Designing a minibinder against a Neisseria phage associated protein

A tyrosine sits in a loop between helices of the target, a phage associated protein from Neisseria, offering a partner both an aromatic ring and a hydroxyl group. Around it lies a largely hydrophobic surface with several lysines, the site addressed here by a three-helix minibinder of 69 residues. All structures and binding effects described below were inferred by computation, and none was observed experimentally.

The target, possibly one domain of the full protein: MLKSIELNSHIRNRLAAYLKGRGMDFQTAMREEKGNKEIASIVHSGLPTLVRKLYSEQKMQKFFWEKRDLIADYISRRMQG

The starting binder: SERLEREIGELDRRARTNPEAARIHSRIDIAVVDFVINSGGNGASDAAVEAAVDRFRSIVADARRALNQ

In silico complex, binder last:
């Protein structure tokens, strides 16, 4: 079977709810500092406990902001297909 | 786990001022995003979680070799 490229449904639901509440699409939210920070937090919260101990929320927020254009395109394809 | 946490922290600190350390540290960032996308996050199997941790160990080992030479 080909590789599975799919976000956890809980994470997808939380992202969708956040974006709906902000009235913005994912691409726009990822380029806004507040939106990017919250999206990174939501994705981080979906990591297993062991991985979260090794990779902090702050590190993910920094990475998501520094590489926001690359990440926005990459994750967008996985969220929407 | 405690040792790996410490080693990742050390790499993170060095990455703030050392470009080679920063390049190696970015592999951890990419590995986490790959894990999220490919393994389903907290629904991931124990094997997938262990593979992700092993990847972190390998990156840290590469960092020690590259930065101590």
């Amino acid at each position: 079977m080909l590789k599975s490229i799919e976000l956890n449904s809980h994470i997808r639901n939380r992202l969708a709810a956040y974006l709906k509440g902000r009235g913005m699409d994912f691409q726009t939210a990822m380029r806004e500092e507040k939106g990017n920070k919250e999206i990174a937090s939501i994705v981080h919260s979906g990591l297993p406990t062991l991985v979260r101990k090794l990779y902090s929320e702050q590190k993910m927020q920094k990475f998501f902001w520094e590489k926001r254009d690359l990440i926005a395109d990459y994750i967008s394809r996985r969220m929407q297909g | 786990s405690e040792r790996l946490e410490r080693e990742i922290g050390e790499l993170d600190r060095r990455a703030r001022t050392n470009p080679e350390a920063a390049r190696i540290h970015s592999r951890i960032d990419i590995a986490v995003v790959d894990f999220v996308i490919n393994s389903g996050g907290n629904g991931a199997s124990d094997a997938a979680v262990e593979a992700a941790v092993d990847r972190f160990r390998s990156i840290v080992a590469d960092a020690r070799r590259a930065l101590n030479q």

That tyrosine, target Y55, met I28, D29 and V32 on the binder's second helix, which also reached target L47, F63 and Y74. The first helix lay against target L54 and K59, and the third against target P48, L50, V51 and L54. Each round mutated the working design, meaning the best sequence so far, and was judged against it.

Round 1 made D12K in the first helix, and the variant was far less likely to bind, by the model. The aspartate had rested against target K59. The variant could not be placed reliably on the target, so its contacts were unknown, but replacing a negative charge with a positive one beside a lysine plausibly turned attraction into repulsion. D12 was kept.

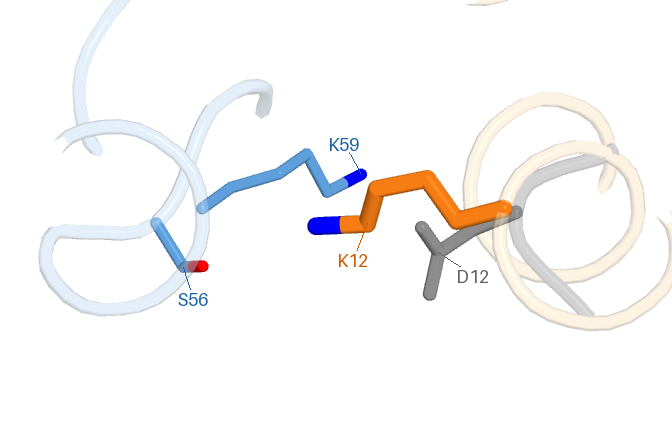
D12K, with the variant laid onto the earlier design's pose, showing the old side chain in gray, the new one in orange, and target S56 and K59 in blue. The close-ups each come from a single predicted structure, whose polar contacts are dashed; only those that persist from model to model count as bonds in the text.

Round 2 tried I30L in the second helix, which left the predicted stability of the complex about the same. The isoleucine had only grazed target F63, and the leucine made no consistent contact. Exchanging these equally sized hydrophobic side chains apparently gave up little, and the working design stayed as it was.

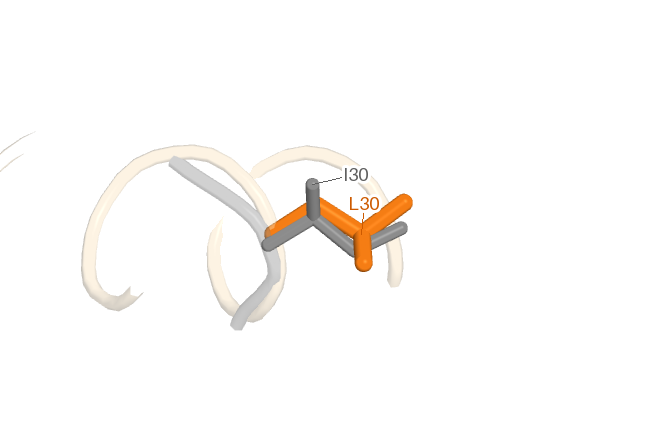
I30L, with no target residue near enough to be drawn.

In round 3, E5P in the first helix gave a variant about as likely to bind, by the model. The glutamate had brushed target K53 and L54, while the proline settled against L54. Proline often disrupts a helix, but is better tolerated near its beginning, which may explain the neutral result. The mutation was not adopted.

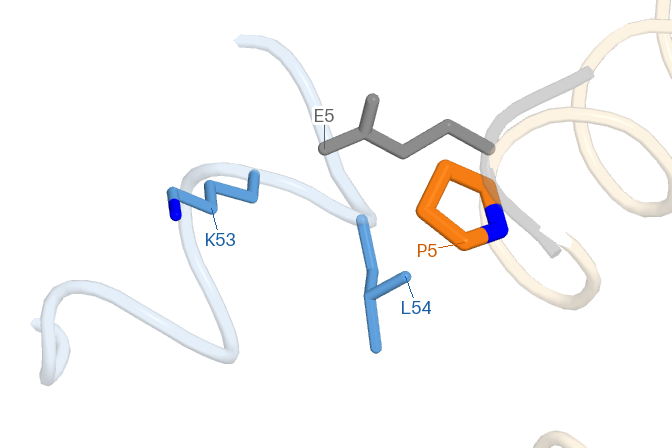
E5P beside target K53 and L54.

Round 4 combined F35L in the second helix with F56A in the third, and the pair was predicted to destabilize the complex greatly. Binder F35 had covered target L47, P48 and V51, and binder F56 had leaned on V51 and L54. No dependable arrangement emerged for the variant. Removing both rings probably left this hydrophobic patch poorly covered, although the round could not apportion the loss between them. Both phenylalanines stayed.

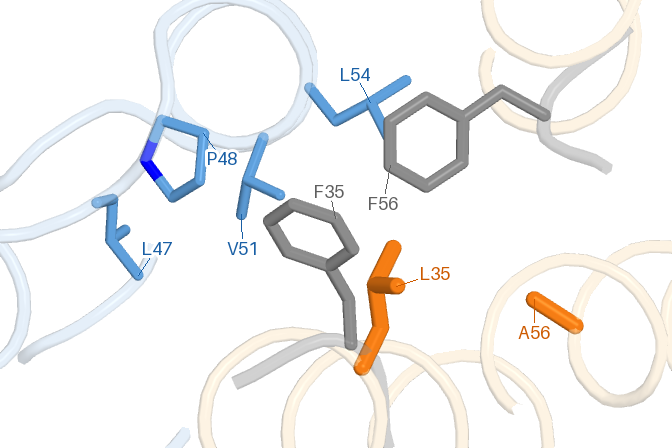
F35L and F56A with target L47, P48, V51 and L54.

Round 5 introduced I8Q in the first helix, making binding far less likely, by the model. The isoleucine had sat against target L54, and with glutamine the binder had no well-defined position. A polar amide is a poor partner for a leucine side chain, so the likely cost was a lost hydrophobic contact, perhaps along with poorer packing among the binder's own helices. I8 was retained.

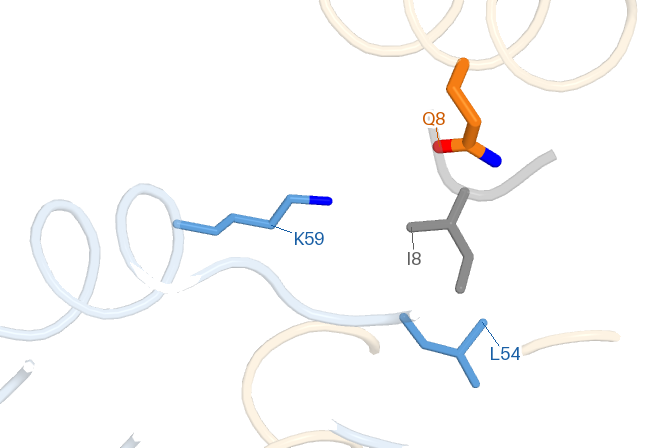
I8Q near target L54 and K59, with the variant laid onto the earlier design's pose.

Round 6 made F56Q, which was predicted neither to stabilize nor to destabilize the complex appreciably. The glutamine only skimmed target V51 and L54, where the ring had fitted closely, and binder F35 lost its contact with V51. Elsewhere, hydrogen bonds appeared from binder H25 to target K59 and from binder N42 to the backbone of target S45, possibly compensating. A ring at position 56 was therefore dispensable here, suggesting that round 4 had suffered from F35L, from the small size of alanine, or from the combination. The working design kept F56.

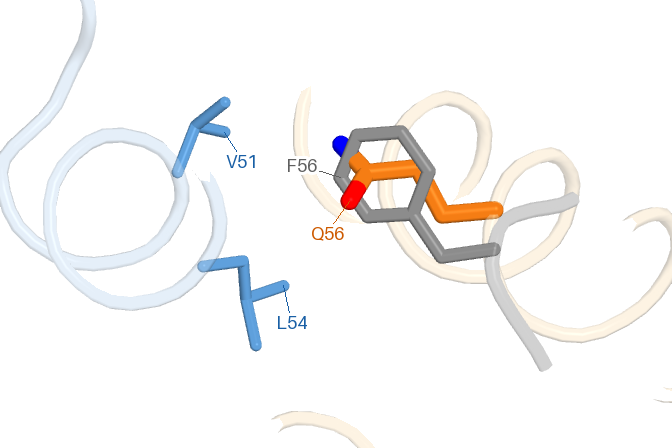
F56Q next to target V51 and L54.

With I30D, in round 7, the modelled likelihood of binding was essentially unchanged. Like the isoleucine, the aspartate made only glancing contact with target F63. Binder H25 lost its contact with target K59, and binder N42 its backbone hydrogen bond to target G46, at no evident cost. Tolerance of a charge suggested that the isoleucine had contributed little to the interface. The variant was set aside.

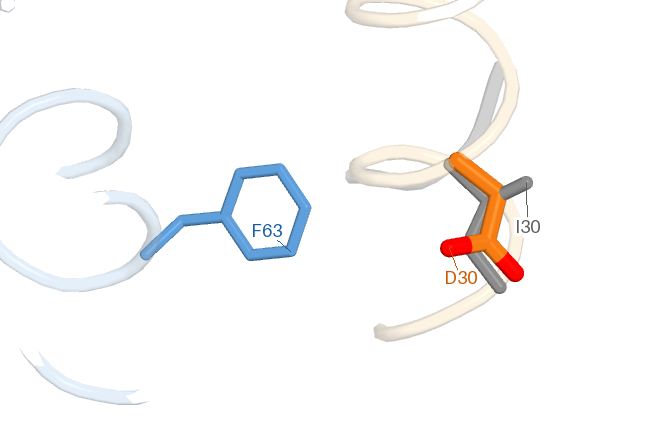
I30D alongside target F63.

Round 8 paired E5Y in the first helix with N38M in the second, and a large destabilization of the complex was predicted. Binder E5 had been at the fringe of target K53 and L54, and N38 had made no lasting contact with the target. The variant could not be positioned with confidence. These contacts did not explain the result, and neither mutation could be blamed individually. Both were dropped.

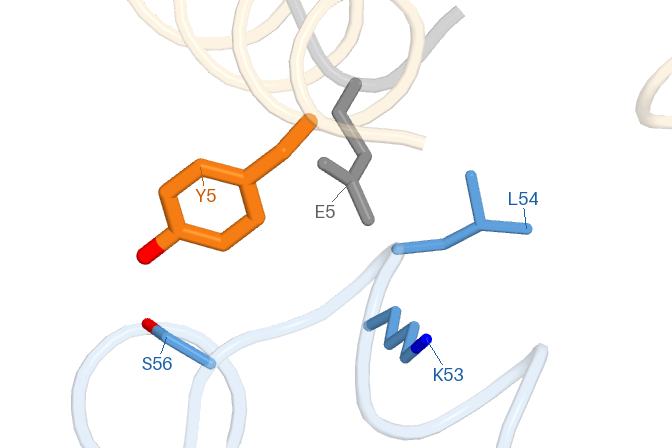
E5Y with target K53, L54 and S56.

Round 9 tested I30F, and the variant was more likely to bind, by the model. Where the isoleucine had scarcely reached target F63, the phenylalanine lay against both F63 and L70. Since leucine and aspartate had each made no difference, the gain probably came from reach and shape: a large, flat ring could extend to a hydrophobic surface that the shorter side chains had largely missed. I30F entered the working design.

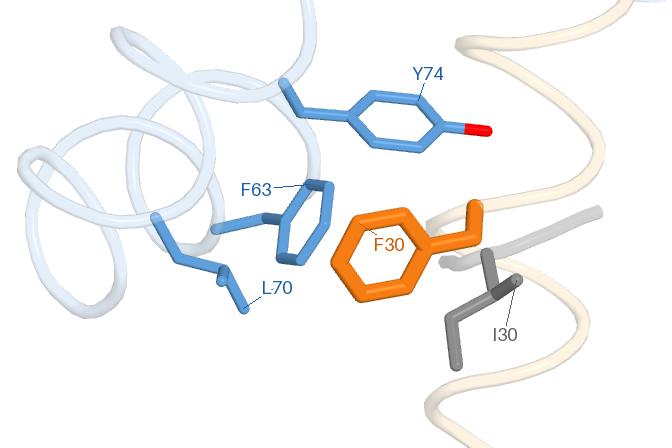
I30F with target F63, L70 and Y74.

Round 10 brought D29L and S39H into the second helix, and together they were predicted to destabilize the complex severely. Binder D29 had formed a hydrogen bond to target Y55 while nestling against Y55 and F63, whereas S39 had no regular partner on the target. No trustworthy placement was found for the variant. Leucine's side chain cannot form that hydrogen bond, making it the natural suspect, though this round did not separate the mutations. Neither was carried forward.

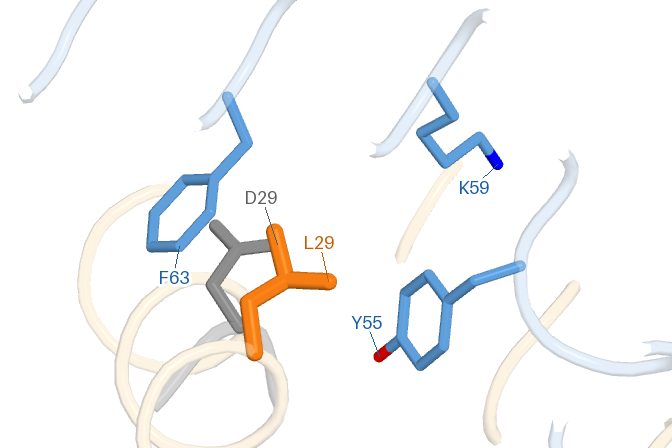
D29L facing target Y55, K59 and F63.

In round 11, I37T in the second helix had no clear effect on the predicted stability of the complex. The isoleucine had touched target Y74 and R78, and the threonine kept only R78. Threonine preserves the branching of isoleucine while being smaller and more polar, and the lost contact with Y74 seemed to matter little. I37 remained.

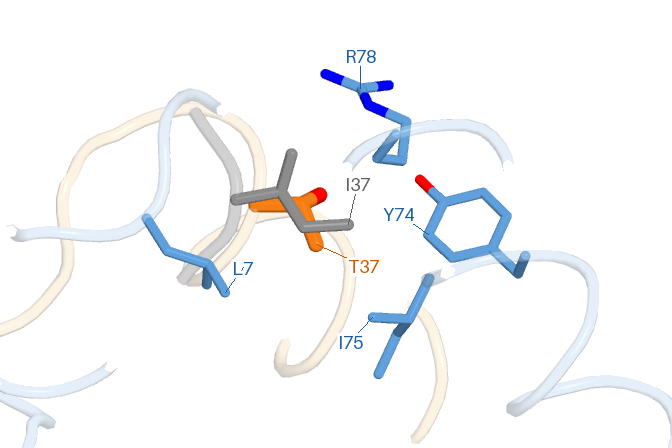
I37T among target L7, Y74, I75 and R78.

Round 12 made V49N in the third helix, leaving the design less likely to bind, by the model. Both side chains contacted target P48, but binder F35 lost its contact with target L47, and a new salt bridge between binder D12 and target K59 did not rescue the variant. The nonpolar ring of a proline probably suited valine better than an amide, and the change may also have disturbed the packing of F35. V49 was kept.

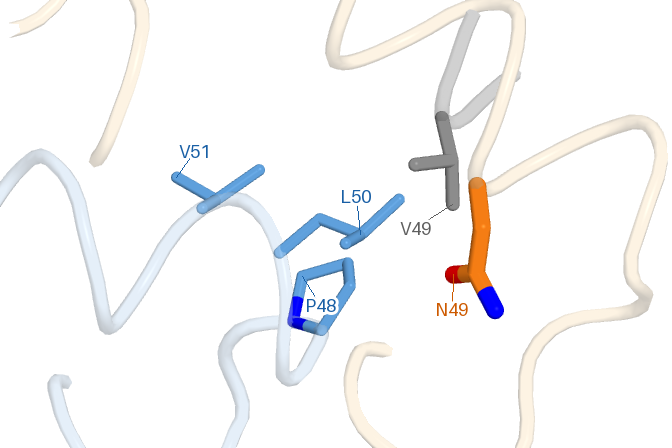
V49N near target P48, L50 and V51.

Round 13 tried D29M, which was predicted to destabilize the complex by a wide margin. The aspartate had supplied the hydrogen bond to target Y55 and contacts with Y55 and F63, while the methionine variant found no reliable position. This time the change at position 29 stood alone. Together with round 10, it suggested that hydrophobic bulk could not replace a short, polar partner for the tyrosine. D29 stayed.

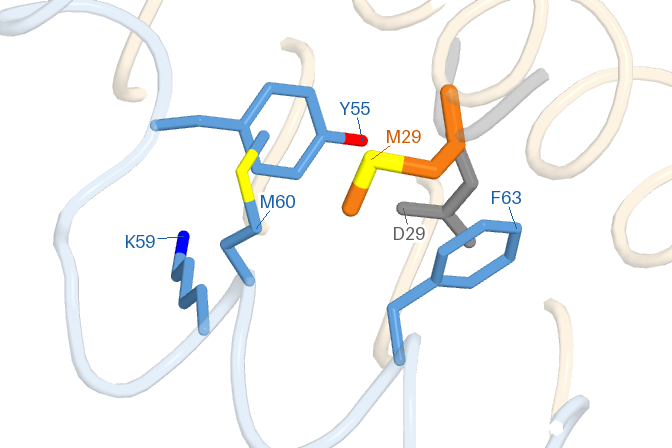
D29M with target Y55, K59, M60 and F63.

Round 14 placed A44F in the loop between the binder's second and third helices, and the mutation was predicted to stabilize the complex. The alanine had made no persistent contact, whereas the phenylalanine reached target N8, I11, L47 and P48. Binder V32 and V36 lost contact with target L47, and binder F56 with target V51. The surface newly covered by the ring apparently outweighed those losses, and A44F joined I30F in the working design.

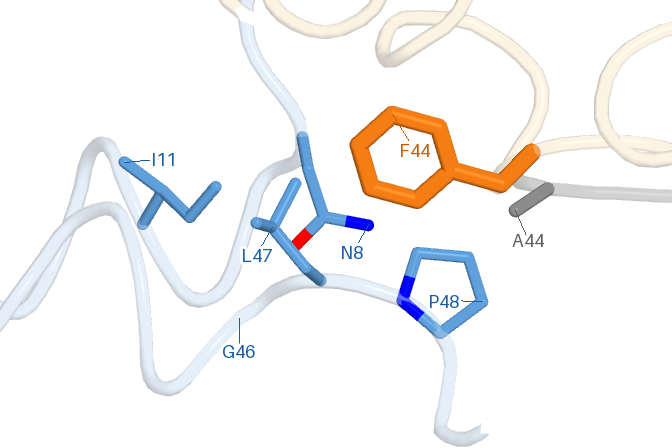
A44F with target N8, I11, G46, L47 and P48.

Round 15 placed G40Y in the same loop, and binding became less likely, by the model. The glycine had lightly touched target E6, L7 and N8, while the tyrosine lay against target M79 instead. Glycine permits backbone conformations and close approaches that other residues resist, so the ring may have forced the loop into a less favorable path despite finding a contact of its own. G40 was retained.

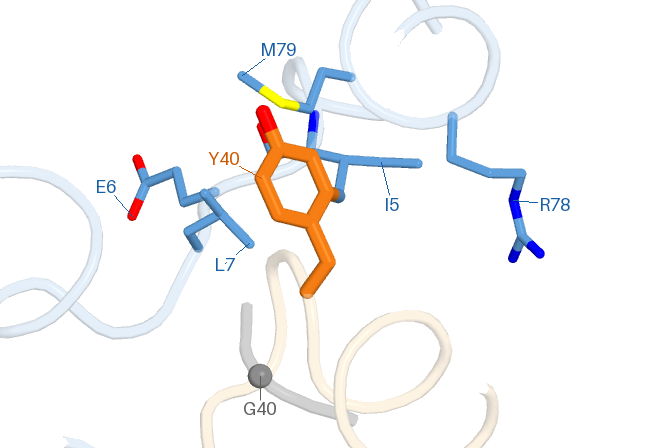
G40Y with target I5, E6, L7, R78 and M79, the old binder laid onto the new pose.

Round 16 combined E5N and V32A, and the variant was, by the model, about as likely to bind as the working design. The asparagine remained at the edge of target K53 and L54, and the alanine preserved the valine's contact with target Y55. Binder V33 exchanged target Y74 for F64, and binder V36 gained target I11. Meanwhile, binder D12 and F35 lost contact with target K59 and V51, respectively, and binder R16 came close to the similarly charged target K62. These shifts may have been minor or may have cancelled out. Neither mutation was adopted.

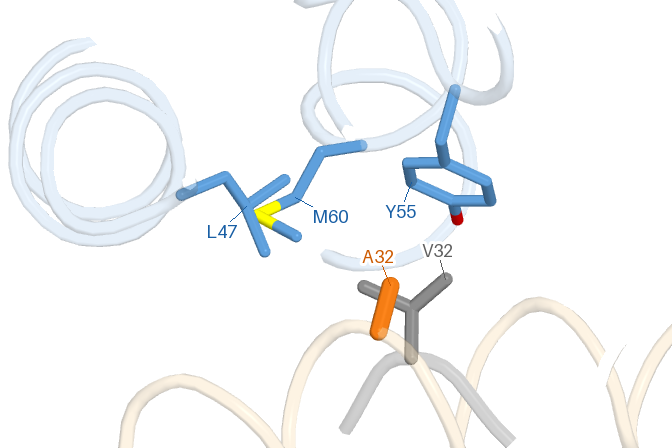
V32A near target L47, Y55 and M60.

Round 17 made H25Y and V33F in the second helix, a pair predicted to stabilize the complex. The histidine had touched target K59 and formed a hydrogen bond with it, while the tyrosine gave up that bond and lay against both Y55 and K59. At position 33, phenylalanine kept the valine's contacts with target F63 and Y74 and extended to I71 and I75. Binder D34 lost a hydrogen bond to target Y74, and binder I37 lost contact with target I75 and R78. Broader aromatic packing plausibly outweighed these losses, but neither mutation could be credited alone. Both were carried forward.

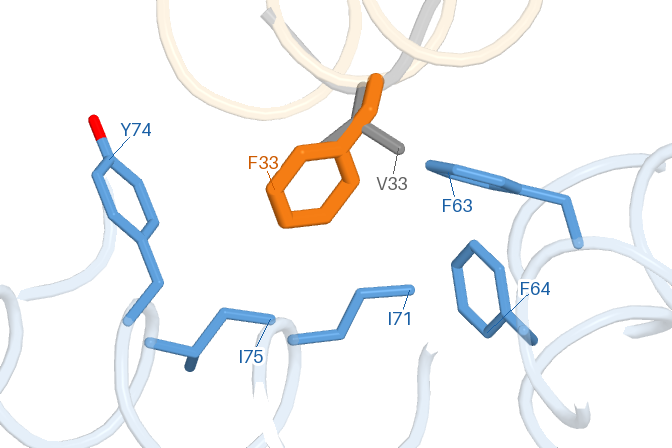
V33F with target F63, F64, I71, Y74 and I75.

The best design overall carried H25Y, I30F, V33F and A44F, and it was far more likely to bind, by the model, than the starting binder. Its interface was predicted with confidence.

The final binder: SERLEREIGELDRRARTNPEAARIYSRIDFAVFDFVINSGGNGFSDAAVEAAVDRFRSIVADARRALNQ

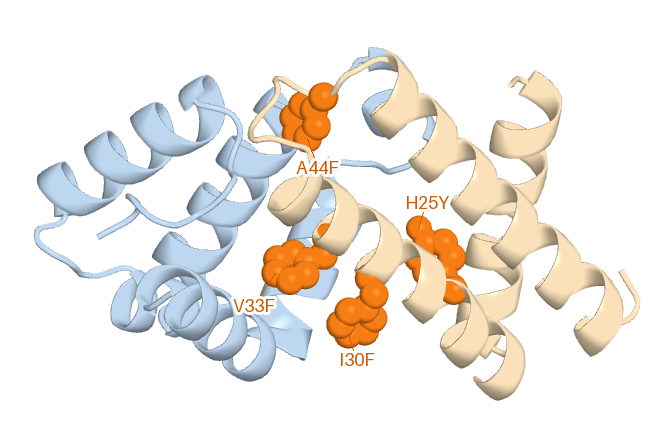
The whole final complex, with the target in pale blue, the binder in pale orange, and side chains that differ from the start as orange spheres.

For this target, the predictions favored broad hydrophobic coverage with well-placed acidic residues. Binder D29 formed a hydrogen bond to target Y55, and binder D12 a salt bridge with target K59. Aromatic rings were favored at binder position 30, against target F63, and at 44, against target I11, L47 and P48. They were also favored jointly at 25 and 33, the first beside target Y55 and K59, the second among target F63, I71, Y74 and I75. Nonpolar binder residues I8, F35 and V49 covered the target's stretch from L47 to L54, although F35 was never mutated alone.

The predictions disfavored a positive charge at binder position 12, hydrophobic replacements at 29, polar amides at 8 and 49, a bulky ring in place of G40, and shrinking 35 and 56 together. They also disfavored E5Y with N38M, for reasons that remained unclear. Binder positions 5, 32, 37 and 56 each tolerated some change, leaving room for variation around the acidic and hydrophobic residues that appeared to carry the interface.